# Stepwise replacements in a minibinder against a phage tail assembly protein

The target is a phage tail assembly protein from Thermodesulfobacteriales, possibly a single domain of it.

Target sequence: MAERKVLAEFELSDGRRVRVFEGKARDLVEAQRMSRTPEEMPFGLLARLVEVDGKRLPAEDWAEMDLKSYMEISQRVFPLWGLAPEIPEGLSWPSPELPAGATAN

Starting binder, the first template: SIEVIIFLAKMLLFIVSYYGFLGFYQMAILTDDPKKKKKVVKVMERTARKSRKVVKELKKLAKTEKQEKFVKSAEKVLETMEEQIKELA

Backbone model:
């Protein structure tokens, strides 16, 4: 089993636990290899370096994740790897409201 | 090679920055507070400026057709980002 340093652990607003590991240059290469397009690379890297409730999710699950949870995770994890700008204090990612009938469909 | 790794890291930096920019854009649209909206727009402007620098670096590093295609796509994204900032101004 690969031994990776845990950089952070935190809880999402829905209660799921997230654990973030340190990355290596190889992780960038592998994230690219698993991606059809460059736009998918963030999902590949998340799949390699992040656990949600103790599970590593495949890149496709990251791509299909609800936007609120994805933004909560991404805003915290990518800066830890030097791959995103810091977010000013007092700002948080928006929480889009779903239309009342949309969840049934 | 080291050059490929550098291009990949900067490409990922641009992509993640753009996704962050879109989140701030949504925040700016949804907020009712003019002071909070101004702070968010300033973050969007800073993100766009940093993204433009990253794209300039990618353009200098690009050697393959795939890399050049990404750079051209990123340049179009920068134009969209600038239009979205002007919309909120």
């Amino acid at each position: 089993m690969a031994e990776r340093k845990v950089l952070a652990e935190f809880e999402l607003s829905d209660g799921r636990r997230v654990r973030v590991f340190e990355g290596k240059a190889r992780d960038l290469v592998e994230a690219q290899r698993m991606s059809r397009t460059p736009e998918e690379m963030p999902f590949g890297l998340l799949a390699r370096l992040v656990e949600v409730d103790g599970k590593r999710l495949p890149a496709e699950d990251w791509a299909e994740m609800d936007l609120k949870s994805y933004m909560e995770i991404s805003q915290r994890v990518f800066p830890l790897w030097g791959l995103a700008p810091e977010i000013p204090e007092g700002l948080s990612w928006p929480s889009p409201e779903l239309p009342a009938g949309a969840t049934a469909n | 090679s080291i050059e490929v790794i550098i291009f990949l890291a900067k490409m990922l930096l641009f992509i993640v920055s753009y996704y962050g920019f879109l989140g701030f854009y949504q925040m700016a649209i949804l907020t009712d507070d003019p002071k909070k909206k101004k702070k968010v727009v300033k973050v969007m402007e800073r993100t766009a400026r940093k993204s433009r620098k990253v794209v300039k670096e990618l353009k200098k590093l690009a050697k393959t057709e795939k890399q050049e295609k990404f750079v051209k796509s990123a340049e179009k994204v920068l134009e969209t980002m600038e239009e979205q900032i002007k919309e909120l101004a």

All structures and binding outcomes here are computed predictions, with no experimental measurement behind them.

## Step 1: Y19H, G20L, Q26M

In binder helix 1, Y19 hydrogen-bonds to the target's E39 backbone and rests on P42. Binder G20 grazes target W93, and Q26 has no consistent partner.

Predicted binding is essentially unchanged, and the template stays. The variant cannot be placed reliably on the target, so its contacts offer no explanation.

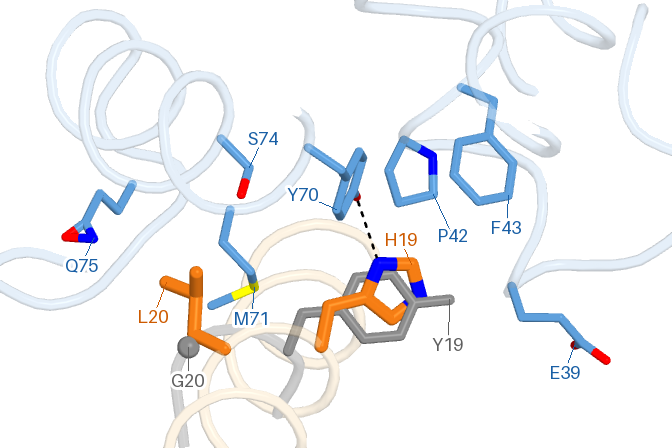
Y19H and G20L, with old side chains in gray, new ones in orange, and target residues including E39, P42 and M71 in blue. Only one of the repeated predictions is pictured each time, with dashes for its possible hydrogen bonds; the discussion ignores those that don't recur across predictions.

## Step 2: L12F, G23L

L12, in helix 1, sits against target M41, P42 and L83, while G23 only brushes target M71, W93 and P94.

The pair scores below the template and is dropped. No dependable pose emerges. Both replacements add bulk, so crowding is possible at either site.

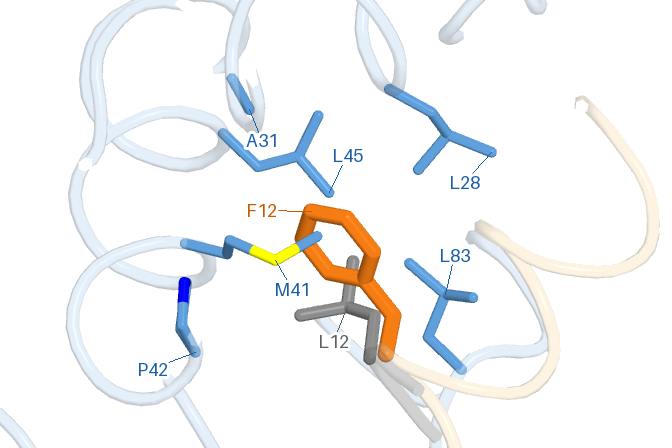
L12F among target M41, P42, L45 and L83.

## Step 3: L12D, F24Q

Two helix 1 residues become polar: L12, on the target's M41, P42 and L83 patch, and F24, on target I87 and W93.

This variant ranks worse, and its placement is uncertain. Burying a charge among nonpolar groups is probably costly, though F24Q may contribute too.

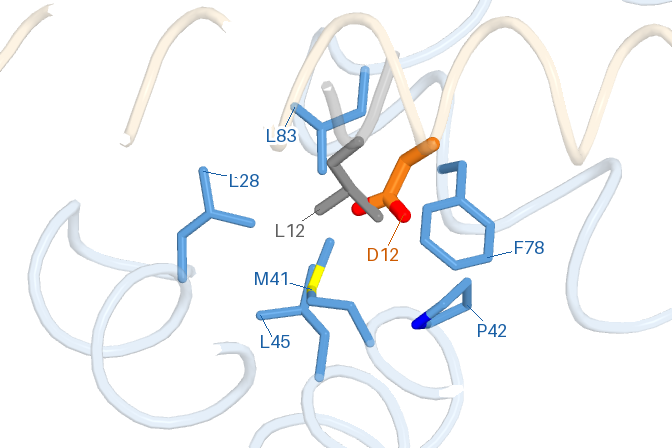
L12D facing target M41, P42, F78 and L83.

## Step 4: M27K

M27, in helix 1, lies against W93 and P94 of a target loop.

Predicted binding is improved, and K27 enters the template. The lysine contacts target W93 and S95 and hydrogen-bonds to S95 and the L91 backbone. Its hydrocarbon stem likely does methionine's job, while its amine adds polar bonds.

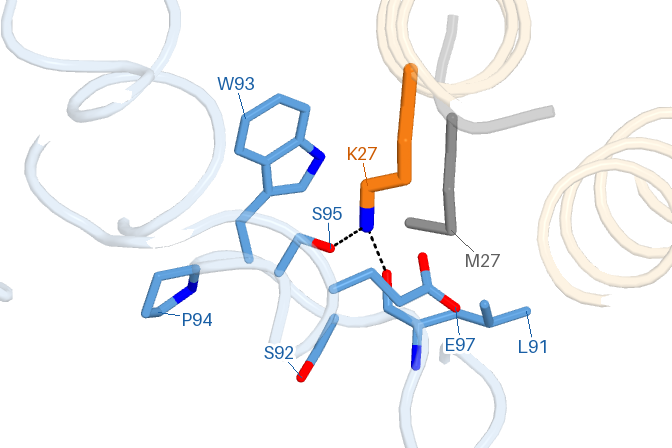
M27K beside target L91, W93 and S95.

## Step 5: L8I, M11A

Early in helix 1, L8 touches target V29, Q32 and M41, and M11 touches target P38 and M41.

The variant is predicted to bind more weakly and is set aside. I8 exchanges target M41 for L28, and A11 hardly reaches M41. The binder shifts, losing contacts with target E39, P42 and F43 farther along the helix. Either replacement could be unseating it.

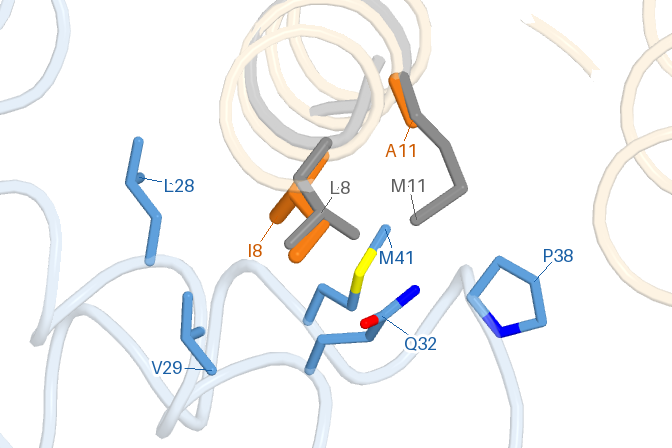
L8I and M11A near target V29, Q32, P38 and M41.

## Step 6: T47F

T47, in helix 2, makes no lasting contact with the target.

The replacement scores above the template and is kept. F47 lies on target P85 and I87, and binder F24 and Q26 also gain contacts. A nonpolar side chain seems to cover a part of the loop that threonine leaves bare.

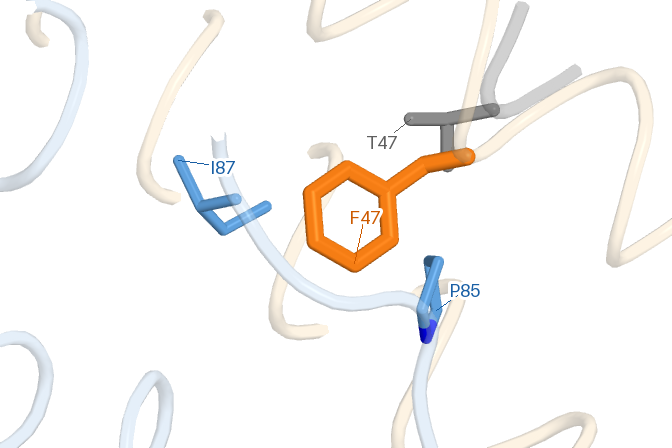
T47F with target P85 and I87.

## Step 7: M11R, L13F, G20L

Along helix 1, M11 touches target P38, L13 touches target L83, and G20 skims target M71.

The combination ranks better and becomes the template. R11 stays on P38, F13 spreads over target L83, A84 and P85, and L20 meets target M71, S74 and Q75. Binder K50 gains target P85, while binder Y19 and Q26 lose packing. Broader coverage by F13 and L20 is a plausible cause, but no replacement is isolated.

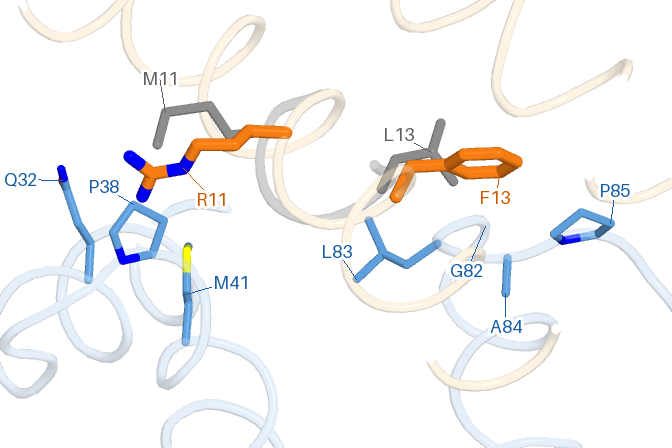
L13F and M11R with target P38, L83, A84 and P85.

## Step 8: R11S, L30I

R11 rests on target P38, and L30, late in helix 1, grazes target A102.

Predicted binding is reduced, so neither is kept. S11 and I30 both lack a steady partner, although binder L8 picks up target M41. Serine may be too short to cover P38, as alanine appears to be in step 5.

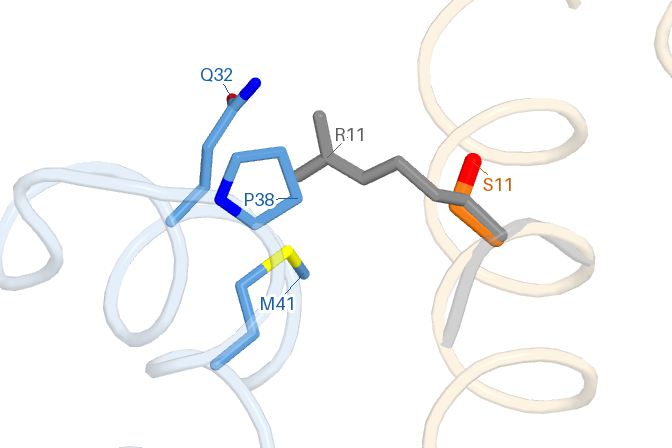
R11S near target Q32, P38 and M41.

## Step 9: A9Y, F13L, F24V

In helix 1, A9 lightly touches target L28 and L83, F13 covers target L83 through P85, and F24 contacts target I87.

The variant scores far below the template. Y9 packs against L28 and L83 and hydrogen-bonds to the target's G82 backbone, but L13 holds only L83 and V24 scarcely reaches I87. Thinner loop coverage, excess bulk at position 9, or both may be responsible.

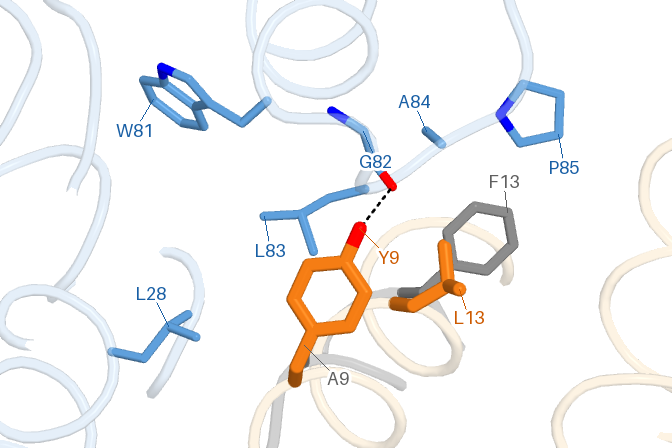
F13L and A9Y with target L28 and G82 through P85.

## Step 10: L12I

L12 occupies the patch formed by target M41, P42 and L83.

Isoleucine ranks worse, and leucine stays. I12 retains M41 and L83 but loses P42. As the two are isomers, shape probably matters here, which also fits the declines involving phenylalanine and aspartate.

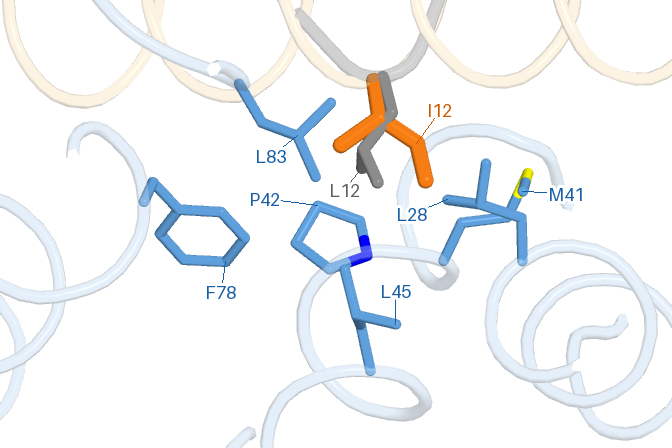
L12I among target M41, P42 and L83.

## Step 11: F13Y, F47I

F13 lies along target L83, A84 and P85, and F47 meets the same loop at P85 and I87.

The pair is predicted to bind more tightly and is carried forward. Y13 extends its reach to target G82, I47 keeps I87, and binder V43 gains I87 as well. The loop may fit more closely against both helices, though the credit cannot be divided.

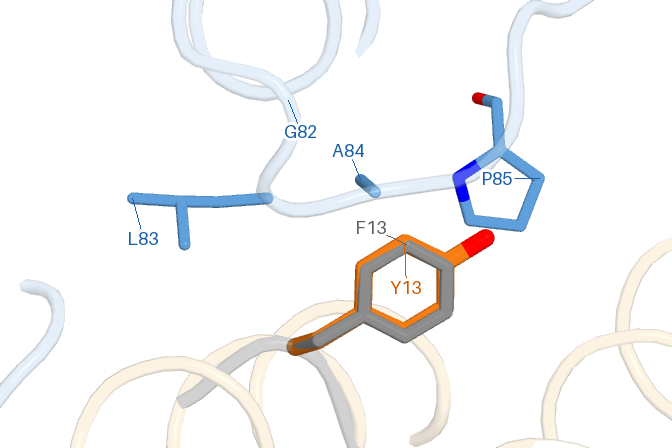
F13Y along target G82, L83, A84 and P85.

## Step 12: Y13K, I47T

Y13 spans target G82 through P85, and I47 sits on target I87.

Predicted binding is greatly reduced, and the template stands. K13 touches only L83, T47 has no stable partner, and binder V43 loses I87. The likely cost is the loss of nonpolar loop coverage from both helices at once.

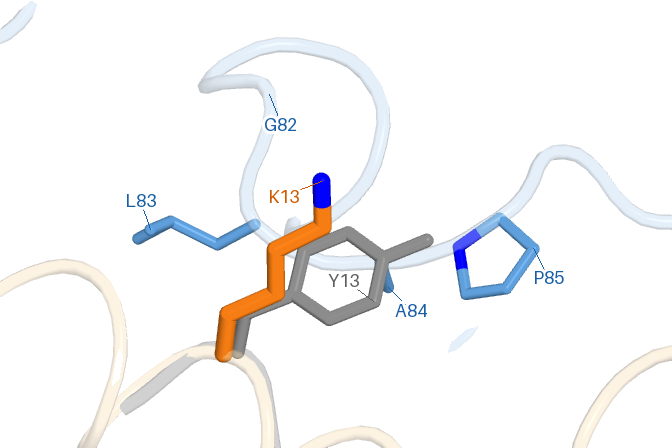
Y13K beside target G82 through P85.

## Step 13: A9N

A9 makes only glancing contact with target L28 and L83.

This single replacement ranks far worse. N9 touches the same residues just as lightly, and binder L8 even gains packing, so the contacts do not explain the drop. Perhaps the amide loses water here without finding a hydrogen-bond partner.

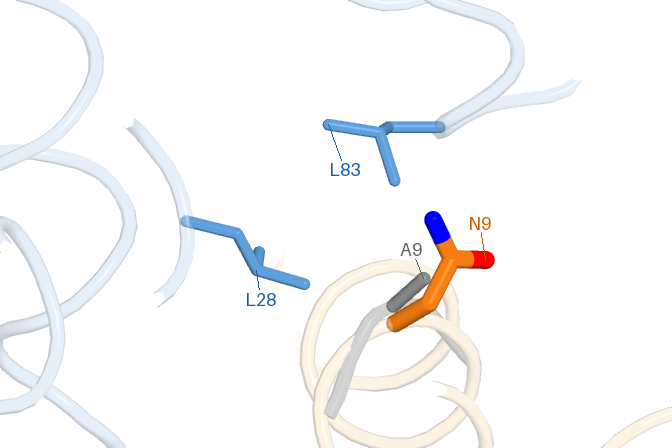
A9N with target L28 and L83.

## Step 14: L8N

In the current template, L8 leans on target Q32.

Asparagine scores below leucine and is not retained. N8 does hydrogen-bond to Q32, but that bond competes with water and may be worth less than the packing it replaces.

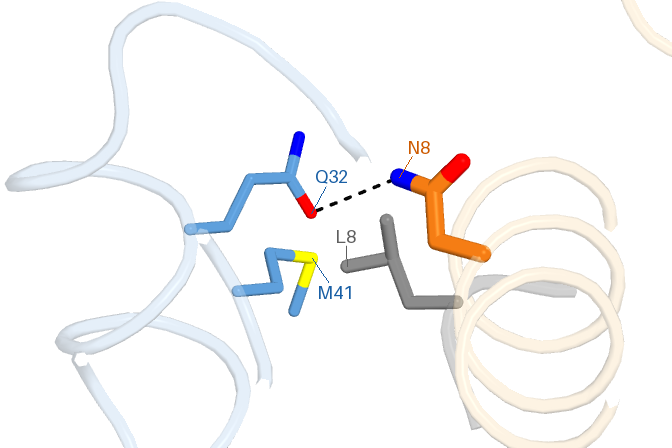
L8N near target Q32 and M41.

## Step 15: I47V

I47, which contacts target I87 from helix 2, is shortened by one carbon.

The ranking is about the same, and the template keeps I47. V47 only brushes target P85 and I87, suggesting that this site tolerates some variation in nonpolar size.

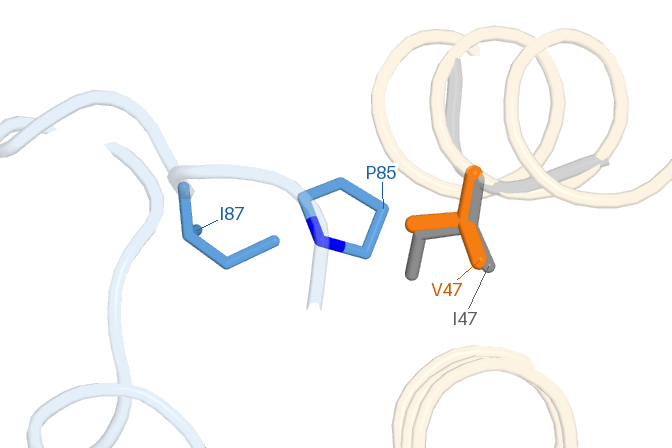
I47V beside target P85 and I87.

## Step 16: Y19Q, F24L

Y19 hydrogen-bonds to the target's E39 backbone and touches P42. F24 contacts target M71, I87 and W93.

Predicted binding is improved, and both join the template. Q19 lies against target Y70 and hydrogen-bonds to it, while L24 keeps W93. Binder L20 trades target M71 and S74 for I87, binder V16 gains target A84, and K27 gains a bond to the target's L91 backbone. The benefit may come from this wider resettling.

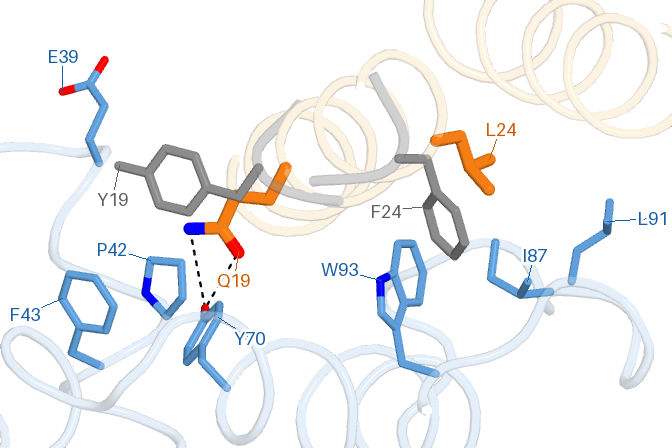
Y19Q and F24L with target E39, Y70, I87 and W93.

## Step 17: A9F, V16M

A9 skims target L28 and L83. V16, midway along helix 1, contacts target P42, F78 and A84.

The variant is predicted to bind more weakly and is discarded. F9 engages target L28, G82 and L83, and M16 loses A84. Binder I5 and L24 lose target A25 and W93, respectively, and K27 loses its bond to the target's S92 backbone. Added bulk may lever the helix away from these partners.

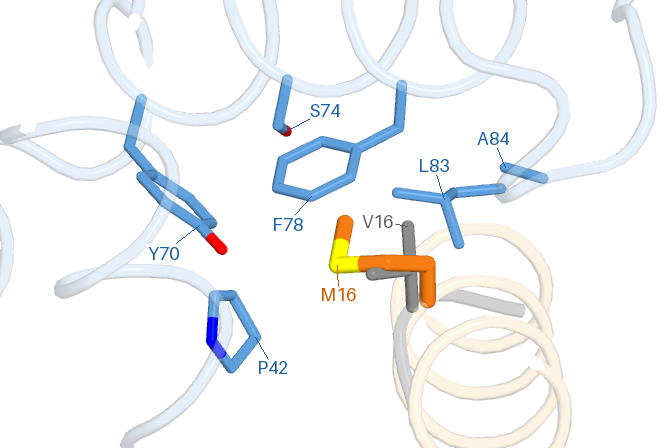
V16M among target P42, F78 and A84.

## Step 18: K27A

K27 hydrogen-bonds to the backbone of target L91 and S92 and lies on W93.

Alanine ranks worse, so lysine remains. A27 makes neither bond and hardly reaches W93, supporting the inference that this site rewards length and a hydrogen-bond donor.

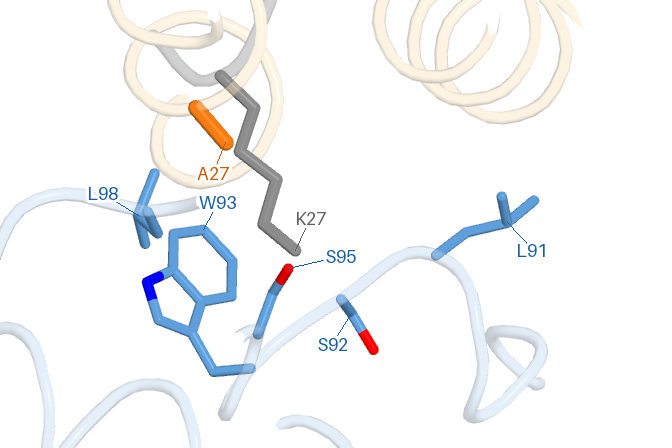
K27A near target L91, S92 and W93.

## The resulting design

The best design is the template from step 16, which ranks far better than the start and has a confidently predicted interface. It carries M11R, L13Y, Y19Q, G20L, F24L, M27K and T47I.

Final sequence: SIEVIIFLAKRLYFIVSYQLFLGLYQKAILTDDPKKKKKVVKVMERIARKSRKVVKELKKLAKTEKQEKFVKSAEKVLETMEEQIKELA

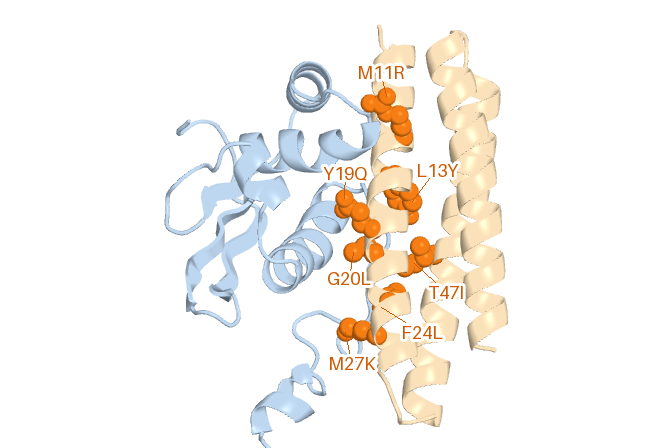
The final complex, with the target in pale blue, the binder in pale orange, and side chains that differ from the start as orange spheres.

## What the predictions favor

Binder helix 1 carries most of the modelled interface. The predictions favor leucine at 8 against target Q32, leucine at 12 on target M41, P42 and L83, and a small alanine at 9. Binder I15 and V16 extend this nonpolar face over target P42.

Along the target loop, they favor lysine at 27, which bonds to the backbone while lying on target W93, and a nonpolar residue at 47 in helix 2, near target P85 and I87. Single replacements support both choices.

Other preferences rest on combined replacements: an aromatic ring at 13 over target L83 through P85, a long side chain at 11 on target P38, glutamine at 19 toward target Y70, and leucines at 20 and 24.

The predictions disfavor asparagine at 8 or 9, isoleucine at 12 and alanine at 27. Less directly, they argue against large rings at 9, charge or bulk at 12, short side chains at 11, and giving up the ring at 13.